# A minibinder for Drosophila glutathione S-transferase D1

The target is glutathione S-transferase D1, a detoxification enzyme of Drosophila melanogaster. Its site includes loops and short helices near the start of the chain, and a longer helix with its adjoining loop near the middle.

Target sequence: MVDFYYLPGSSPCRSVIMTAKAVGVELNKKLLNLQAGEHLKPEFLKINPQHTIPTLVDNGFALWESRAIQVYLVEKYGKTDSLYPKCPKKRAVINQRLYFDMGTLYQSFANYYYPQVFAKAPADPEAFKKIEAAFEFLNTFLEGQDYAAGDSLTVADIALVATVSTFEVAKFEISKYANVNRWYENAKKVTPGWEENWAGCLEFKKYFE

The binder has 63 residues and three helices.

Starting sequence: MSARERFLELLYFFGPAWIEQLLEMLARAADSSGGEDAERARQQLSDFQSYFREATEEVRRNQ

Computed backbone of the complex, before any changes:
């Protein structure tokens, strides 16, 4: 039984859900009541002392950080290695894209939107420029190739799809970036678990209403 | 959603280090804004500092 502590609207949680679907792992989904502080209680802190989601527990093995969880699921449960190939150069580019998602693309969303949504802060134009720069980089990475790390779908695409779908819900103009738009429209069709990802996006959308 | 509920969701997304960054953002907003925007930012800063202390103490107790 693979326990998965999550919220459906969370982009990092959605990327793990799509990865689990792609490798055929059933997650025992445990919704945390964050508004009641469940992530701060002793029962959860002994699992994850950083008290973050997603958190996975696989037969007593606890792991958090969504992008680490993705790789773990592919390596342990994947029928093939296609989502995280063993070739060192392919892995290096996949990892490079996962770190780009964490530190640049997803971070740009959080830095611009989360203060507005959760703290009612005014919009920050300099933070918005970082979003534009991040999308320009992603657009460059996709020049002349079908997927984020090369010629086939990997965990990098799944992480980036979850992040980009969060931008779509926030009404960011993705179509301004031709290679990103082409890649994203295809990813919606080929990424396992897209429907559950989008349902989670609609939950997240409520923070903007 | 109450301000406390919004704070608890932020803490799960980002952990303490990002909350400190958010508090700095609110302080900058208060310093560079006028009138009602500055006062709202100051009130939110004060509230979030209080919630952050409470949550930090709860985590310490529960470890």
């Amino acid at each position: 039984m693979v326990d998965f502590y999550y919220l459906p609207g969370s982009s990092p949680c959605r990327s793990v859900i799509m990865t689990a679907k792609a490798v055929g792992v059933e997650l025992n989904k445990k919704l945390l009541n964050l508004q009641a502080g469940e992530h701060l209680k002793p029962e959860f802190l002994k699992i994850n002392p950083q008290h973050t989601i997603p958190t996975l527990v696989d037969n007593g093995f606890a792991l958090w950080e969504s992008r680490a969880i993705q790789v773990y699921l592919v390596e342990k449960y994947g029928k093939t290695d296609s989502l995280y190939p063993k070739c060192p150069k392919k892995r290096a580019v996949i990892n490079q894209r996962l770190y780009f998602d964490m530190g640049t693309l997803y971070q740009s969303f959080a830095n611009y939107y989360y203060p507005q949504v959760f703290a009612k802060a005014p919009a920050d134009p300099e933070a918005f420029k970082k979003i534009e720069a991040a999308f320009e980089f992603l657009n460059t990475f996709l020049e002349g190739q079908d997927y984020a790390a090369g010629d086939s779908l990997t965990v990098a695409d799944i992480a980036l799809v979850a992040t980009v779908s969060t931008f779509e819900v926030a009404k960011f103009e993705i179509s301004k970036y031709a290679n990103v738009n082409r890649w994203y429209e295809n990813a919606k069709k080929v990424t396992p678990g897209w429907e559950e990802n989008w349902a989670g996006c609609l939950e997240f959308k409520k923070y903007f209403e | 959603m109450s301000a406390r509920e919004r704070f608890l969701e932020l803490l799960y997304f980002f952990g303490p280090a990002w909350i400190e960054q958010l508090l700095e953002m609110l302080a900058r907003a208060a310093d560079s804004s006028g009138g009602e925007d500055a006062e709202r930012a100051r009130q939110q800063l004060s509230d979030f500092q209080s919630y952050f202390r409470e949550a930090t103490e709860e985590v310490r107790r529960n470890q």

Every structure and outcome here is computed, and none rests on a binding measurement. Each trial edits the best design so far, called the parent, and is compared with it.

## Contacts across the three binder helices

Problem 1. The starting design has no reliable placement on the target, so the contacts of binder Gln44, in helix 3, are unknown. What does changing glutamine 44 to glutamate do?

Solution. The variant scores slightly above the start and becomes the parent. Glu44 grazes target Ala119 and Lys120. Attraction to the lysine may help, though the contact is marginal.

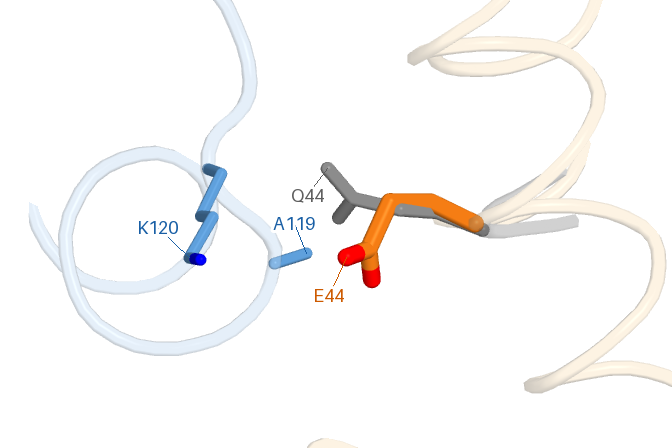
Glutamine 44 to glutamate, with the old side chain gray, the new one orange, and target Ala119 and Lys120 blue. These views use one predicted model apiece and draw its polar contacts as dashes; the text goes by what most predictions agree on, which may be fewer bonds.

Problem 2. Binder Met1, ahead of helix 1, rests on target Gln35, Phe118 and Tyr207. Trp18, in helix 2, hydrogen-bonds to target Asn111 and lies against Tyr114 and Pro115. Glu58, in helix 3, forms a salt bridge with target Lys41. What follows from changing methionine 1 to alanine, tryptophan 18 to leucine and glutamate 58 to glutamine?

Solution. The design is inferior by the score, and the parent stays. The binder can no longer be placed reliably. Losing tryptophan's broad ring and hydrogen bond is a plausible cause, but the edits are not separated.

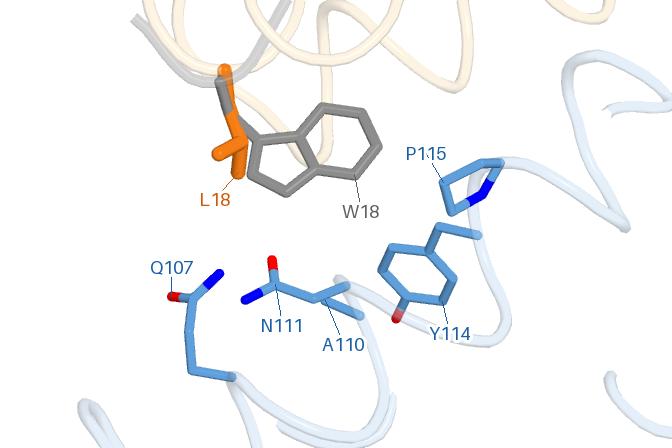
Tryptophan 18 to leucine, beside target Asn111, Tyr114 and Pro115.

Problem 3. Binder Tyr12, in helix 1, touches target Leu7, Leu34, His39 and Ile53. How does tyrosine 12 to glycine fare?

Solution. The modelled interface improves greatly, and the edit is kept. Gly12 makes a backbone-to-backbone hydrogen bond with target Ile53. Binder Leu10 gains contact with target Tyr114, and binder Phe13 with target Leu7 and Leu34. Removing the bulky ring probably lets this end of the helix settle more comfortably.

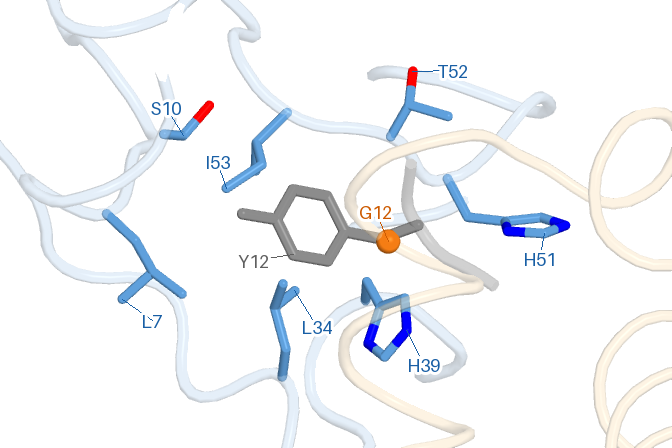
Tyrosine 12 to glycine, among target Leu7, Leu34, His39 and Ile53.

Problem 4. Binder Val59, in helix 3, sits against target Leu40, Leu45 and His51. What does valine 59 to alanine do?

Solution. The score is essentially unchanged, and valine stays. Alanine only brushes the same residues, suggesting that this packing contributes little.

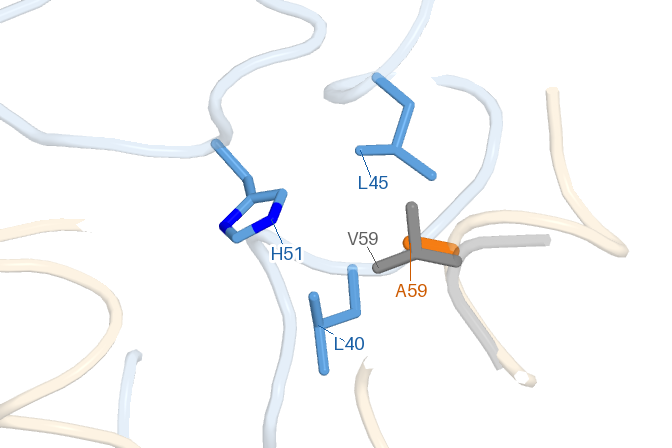
Valine 59 to alanine, near target Leu40, Leu45 and His51.

## The aromatic face and the flanking loops

Problem 5. In helix 1, binder Glu9 hydrogen-bonds to target Gln35 and Tyr207 and touches Phe118, while binder Phe14 meets target Tyr106, Ala110 and Tyr114. Ser32, in helix 2, has no lasting contact. What comes of glutamate 9 to isoleucine, phenylalanine 14 to methionine and serine 32 to arginine?

Solution. The result is slightly superior by the score, and all three edits carry forward. Ile9 lies against target Gln35, Phe118 and Tyr207, Met14 keeps phenylalanine's partners, and Arg32 just reaches target Asp124. A nonpolar residue at position 9 may suit its aromatic neighbours, but no single edit can be credited.

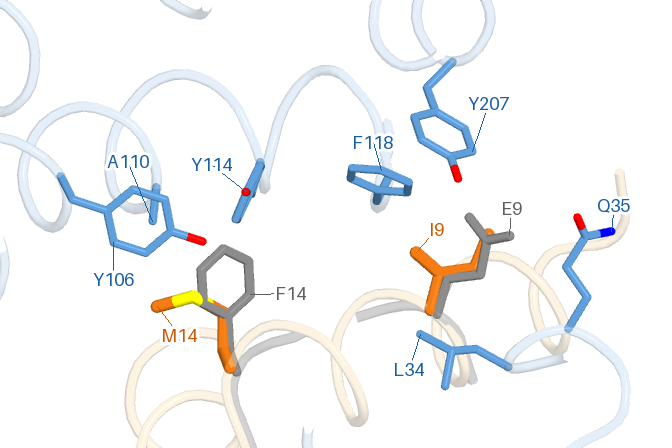
Glutamate 9 to isoleucine and phenylalanine 14 to methionine, with target Gln35, Tyr106, Tyr114, Phe118 and Tyr207.

Problem 6. Binder Asp37, in helix 3, has no consistent target partner. How does aspartate 37 to valine compare?

Solution. It scores about level with the parent and is not kept. Val37 skims target Pro122, probably too lightly to matter.

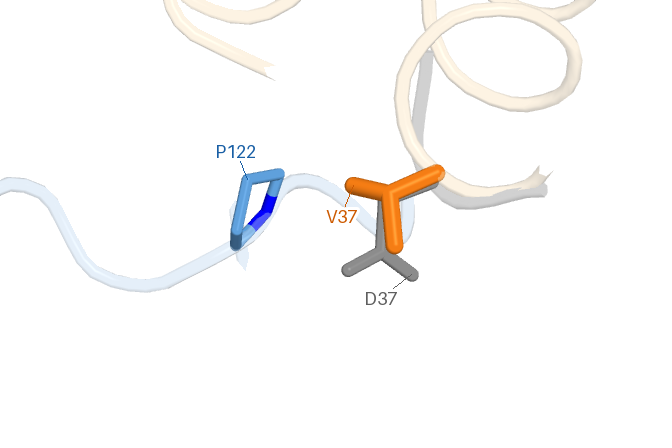
Aspartate 37 to valine, near target Pro122.

Problem 7. Binder Leu8, in helix 1, touches target Gly37 and His39, with a backbone hydrogen bond to the latter. In helix 3, Ala55 grazes target Leu40, while Asn62 hydrogen-bonds to that leucine's backbone and touches target Pro42. What happens with leucine 8 to histidine, alanine 55 to tryptophan and asparagine 62 to aspartate?

Solution. The modelled interface deteriorates, so the parent stands. His8 adds a hydrogen bond to the backbone of target Gln35, and Trp55 covers target Leu40 and His51, but Asp62 loses steady contact. Aspartate lacks asparagine's hydrogen-bond donor and may be unwelcome beside a backbone carbonyl, although any of the edits could be responsible.

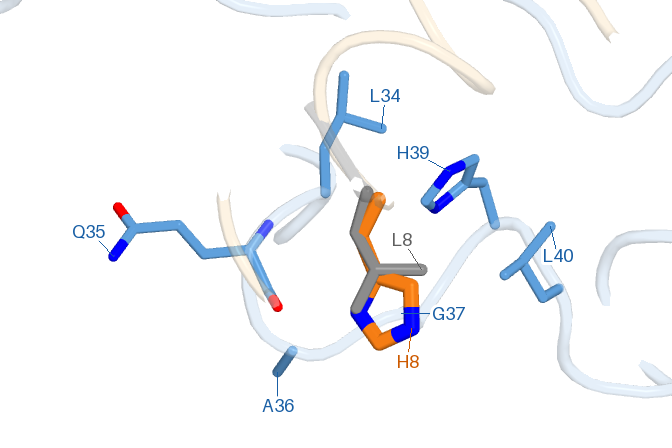
Leucine 8 to histidine, beside target Gln35, Gly37, His39 and Leu40.

Problem 8. Binder Ala41, in helix 3, makes no persistent target contact. What is the effect of alanine 41 to valine?

Solution. The design is slightly more likely to bind, by the model, and becomes the parent. Val41 lightly touches target Pro122, and binder Arg40 gains a hydrogen bond to the backbone of target Lys120. The larger side chain may help seat this region against the loop.

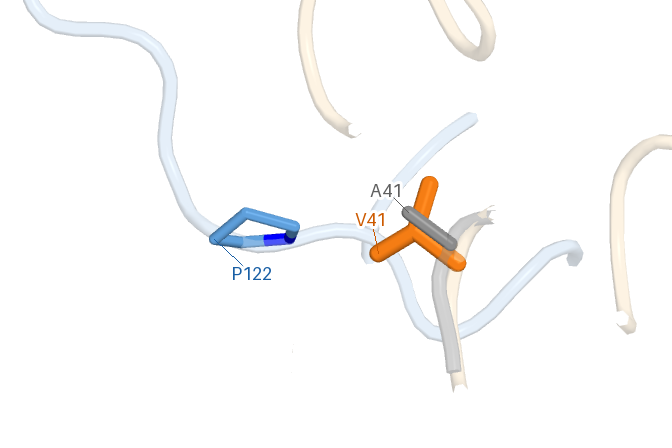
Alanine 41 to valine, near target Pro122.

## Around target His39 and His51

Problem 9. Binder Gly12 bonds to the backbone of target Ile53, Pro16 in helix 2 rests on target His51, and Arg40 bonds to the backbone of target Lys120. How do glycine 12 to leucine, proline 16 to histidine and arginine 40 to valine fare together?

Solution. The score hardly moves, and none is kept. Leu12 retains the backbone bond and touches target Leu7, Leu32, His39, Thr52 and Ile53. His16 only grazes His51, and Val40 contacts Lys120 without the hydrogen bond. Leucine appears to fit, though gains and losses may cancel.

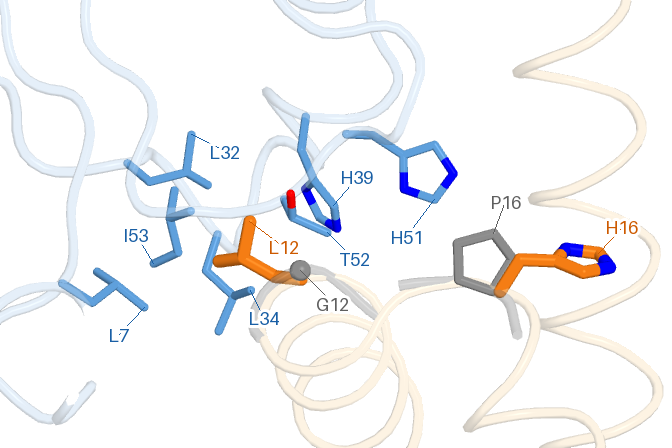
Glycine 12 to leucine and proline 16 to histidine, with target Leu7, His39, His51 and Ile53.

Problem 10. Binder Asn62 hydrogen-bonds to the backbone of target Leu40 and touches Pro42. What does asparagine 62 to methionine do?

Solution. The two designs score alike, and asparagine stays. Met62 lies against target Pro42 and Leu45, so nonpolar packing may make up for the lost bond.

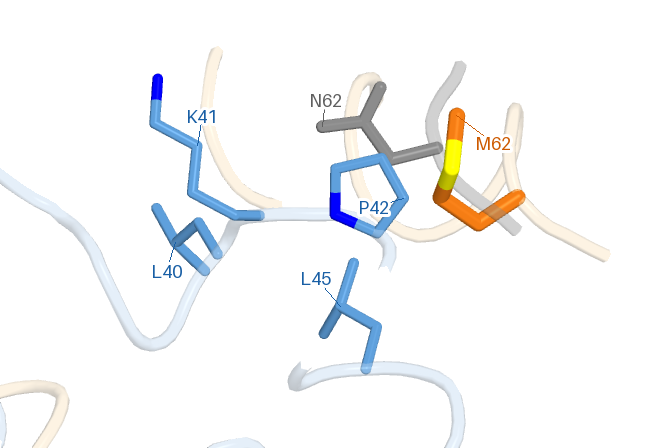
Asparagine 62 to methionine, beside target Leu40, Pro42 and Leu45.

Problem 11. Binder Gly12 meets target Ile53 through its backbone. What does glycine 12 to tyrosine do in this parent?

Solution. The variant scores below the parent, and glycine stays. Tyr12 touches target Leu32, Leu34, His39 and Ile53 and keeps the backbone bond, so that bond alone cannot explain glycine's advantage. Binder Leu8 loses its backbone hydrogen bond to target His39, suggesting that the ring disturbs the seating of helix 1.

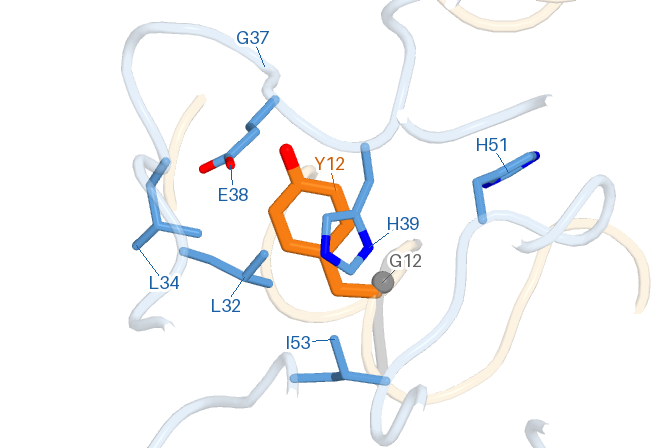
Glycine 12 to tyrosine, among target Leu32, Leu34, His39 and Ile53.

## The surfaces at target Pro115 and Leu40

Problem 12. Binder Met25, in helix 2, leans on target Asn111 and Pro115. How does methionine 25 to isoleucine compare?

Solution. The design is about as likely to bind, by the model, and the parent remains. Ile25 has the same partners, so either nonpolar shape seems adequate.

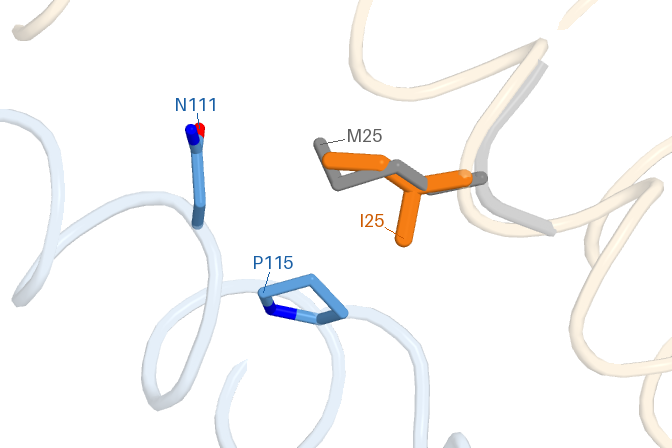
Methionine 25 to isoleucine, beside target Asn111 and Pro115.

Problem 13. Binder Val59 contacts target Leu40, Leu45 and His51. What follows from valine 59 to asparagine?

Solution. The score holds roughly steady, and the edit is dropped. Asn59 trades that packing for a hydrogen bond to the backbone of target Pro49, while binder Glu58 loses its salt bridge. The new bond may offset these losses, or all may be minor.

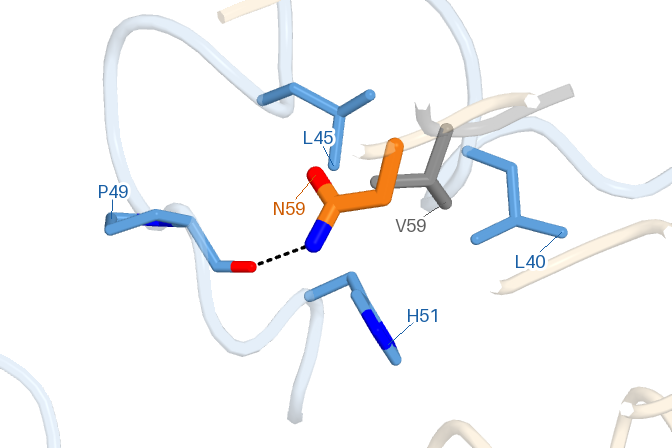
Valine 59 to asparagine, with target Leu40, Leu45, Pro49 and His51.

Problem 14. Binder Leu11, in helix 1, rests against target Leu40 and His51. What does leucine 11 to glutamine do?

Solution. It roughly ties with the parent, which stays. Gln11 keeps the His51 contact and hydrogen-bonds to target His39, perhaps compensating for leaving Leu40.

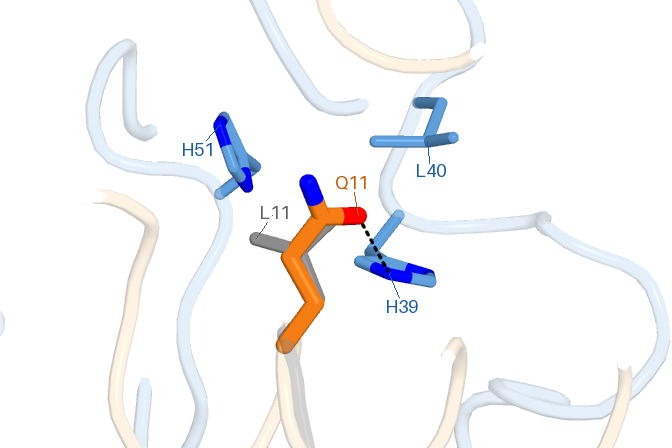
Leucine 11 to glutamine, near target His39, Leu40 and His51.

Problem 15. Binder Glu58 touches target Leu40 and pairs with the charge of Lys41. How does glutamate 58 to glutamine fare alone?

Solution. The score is much the same, and glutamate stays. Gln58 keeps the Leu40 contact without the salt bridge, which therefore seems dispensable. This points to the edits at position 1 or 18 in trial 2, although that parent differs.

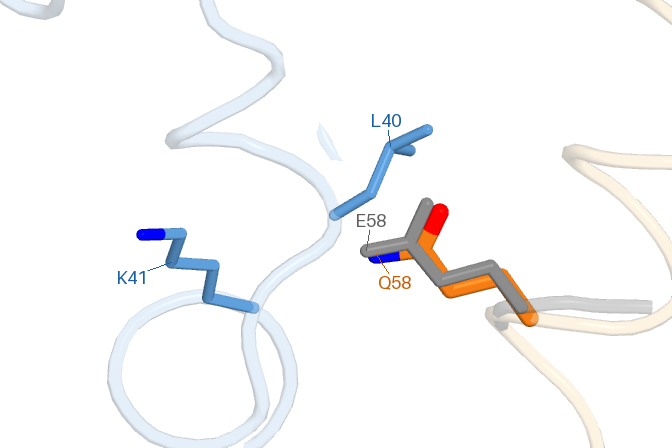
Glutamate 58 to glutamine, beside target Leu40 and Lys41.

## The whole interface

The best design comes from trial 8. It carries Ile9, Gly12, Met14, Arg32, Val41 and Glu44, scores far above the start, and has a confidently predicted interface.

Final sequence: MSARERFLILLGFMGPAWIEQLLEMLARAADRSGGEDAERVRQELSDFQSYFREATEEVRRNQ

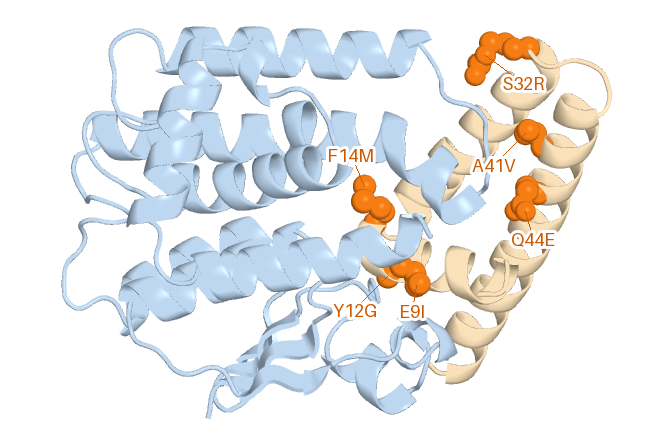
The final complex, with the target pale blue, the binder pale orange and side chains that differ from the start as orange spheres.

The predictions favor a binder whose first helix lies close to the target, with backbone hydrogen bonds from Gly12 to target Ile53 and from Leu8 to target His39. Glycine at position 12 has the clearest support, though leucine is tolerated alongside other edits. Nonpolar binder residues Met1, Ile9, Leu10, Phe13, Met14 and Trp18 cover a surface that includes target Tyr106, Tyr114, Phe118 and Tyr207, and Trp18 also hydrogen-bonds to target Asn111. Their individual contributions are not isolated.

Near the target loop at Lys120 and Pro122, the predictions slightly favor binder Val41 and Glu44. Binder position 25 accepts methionine or isoleucine, and positions 11, 58, 59 and 62 each accept a neutral amide as well as the alternatives tried. The clearest thing to avoid is tyrosine at position 12. The predictions also disfavor shrinking Met1 and Trp18 together, and combining His8, Trp55 and Asp62.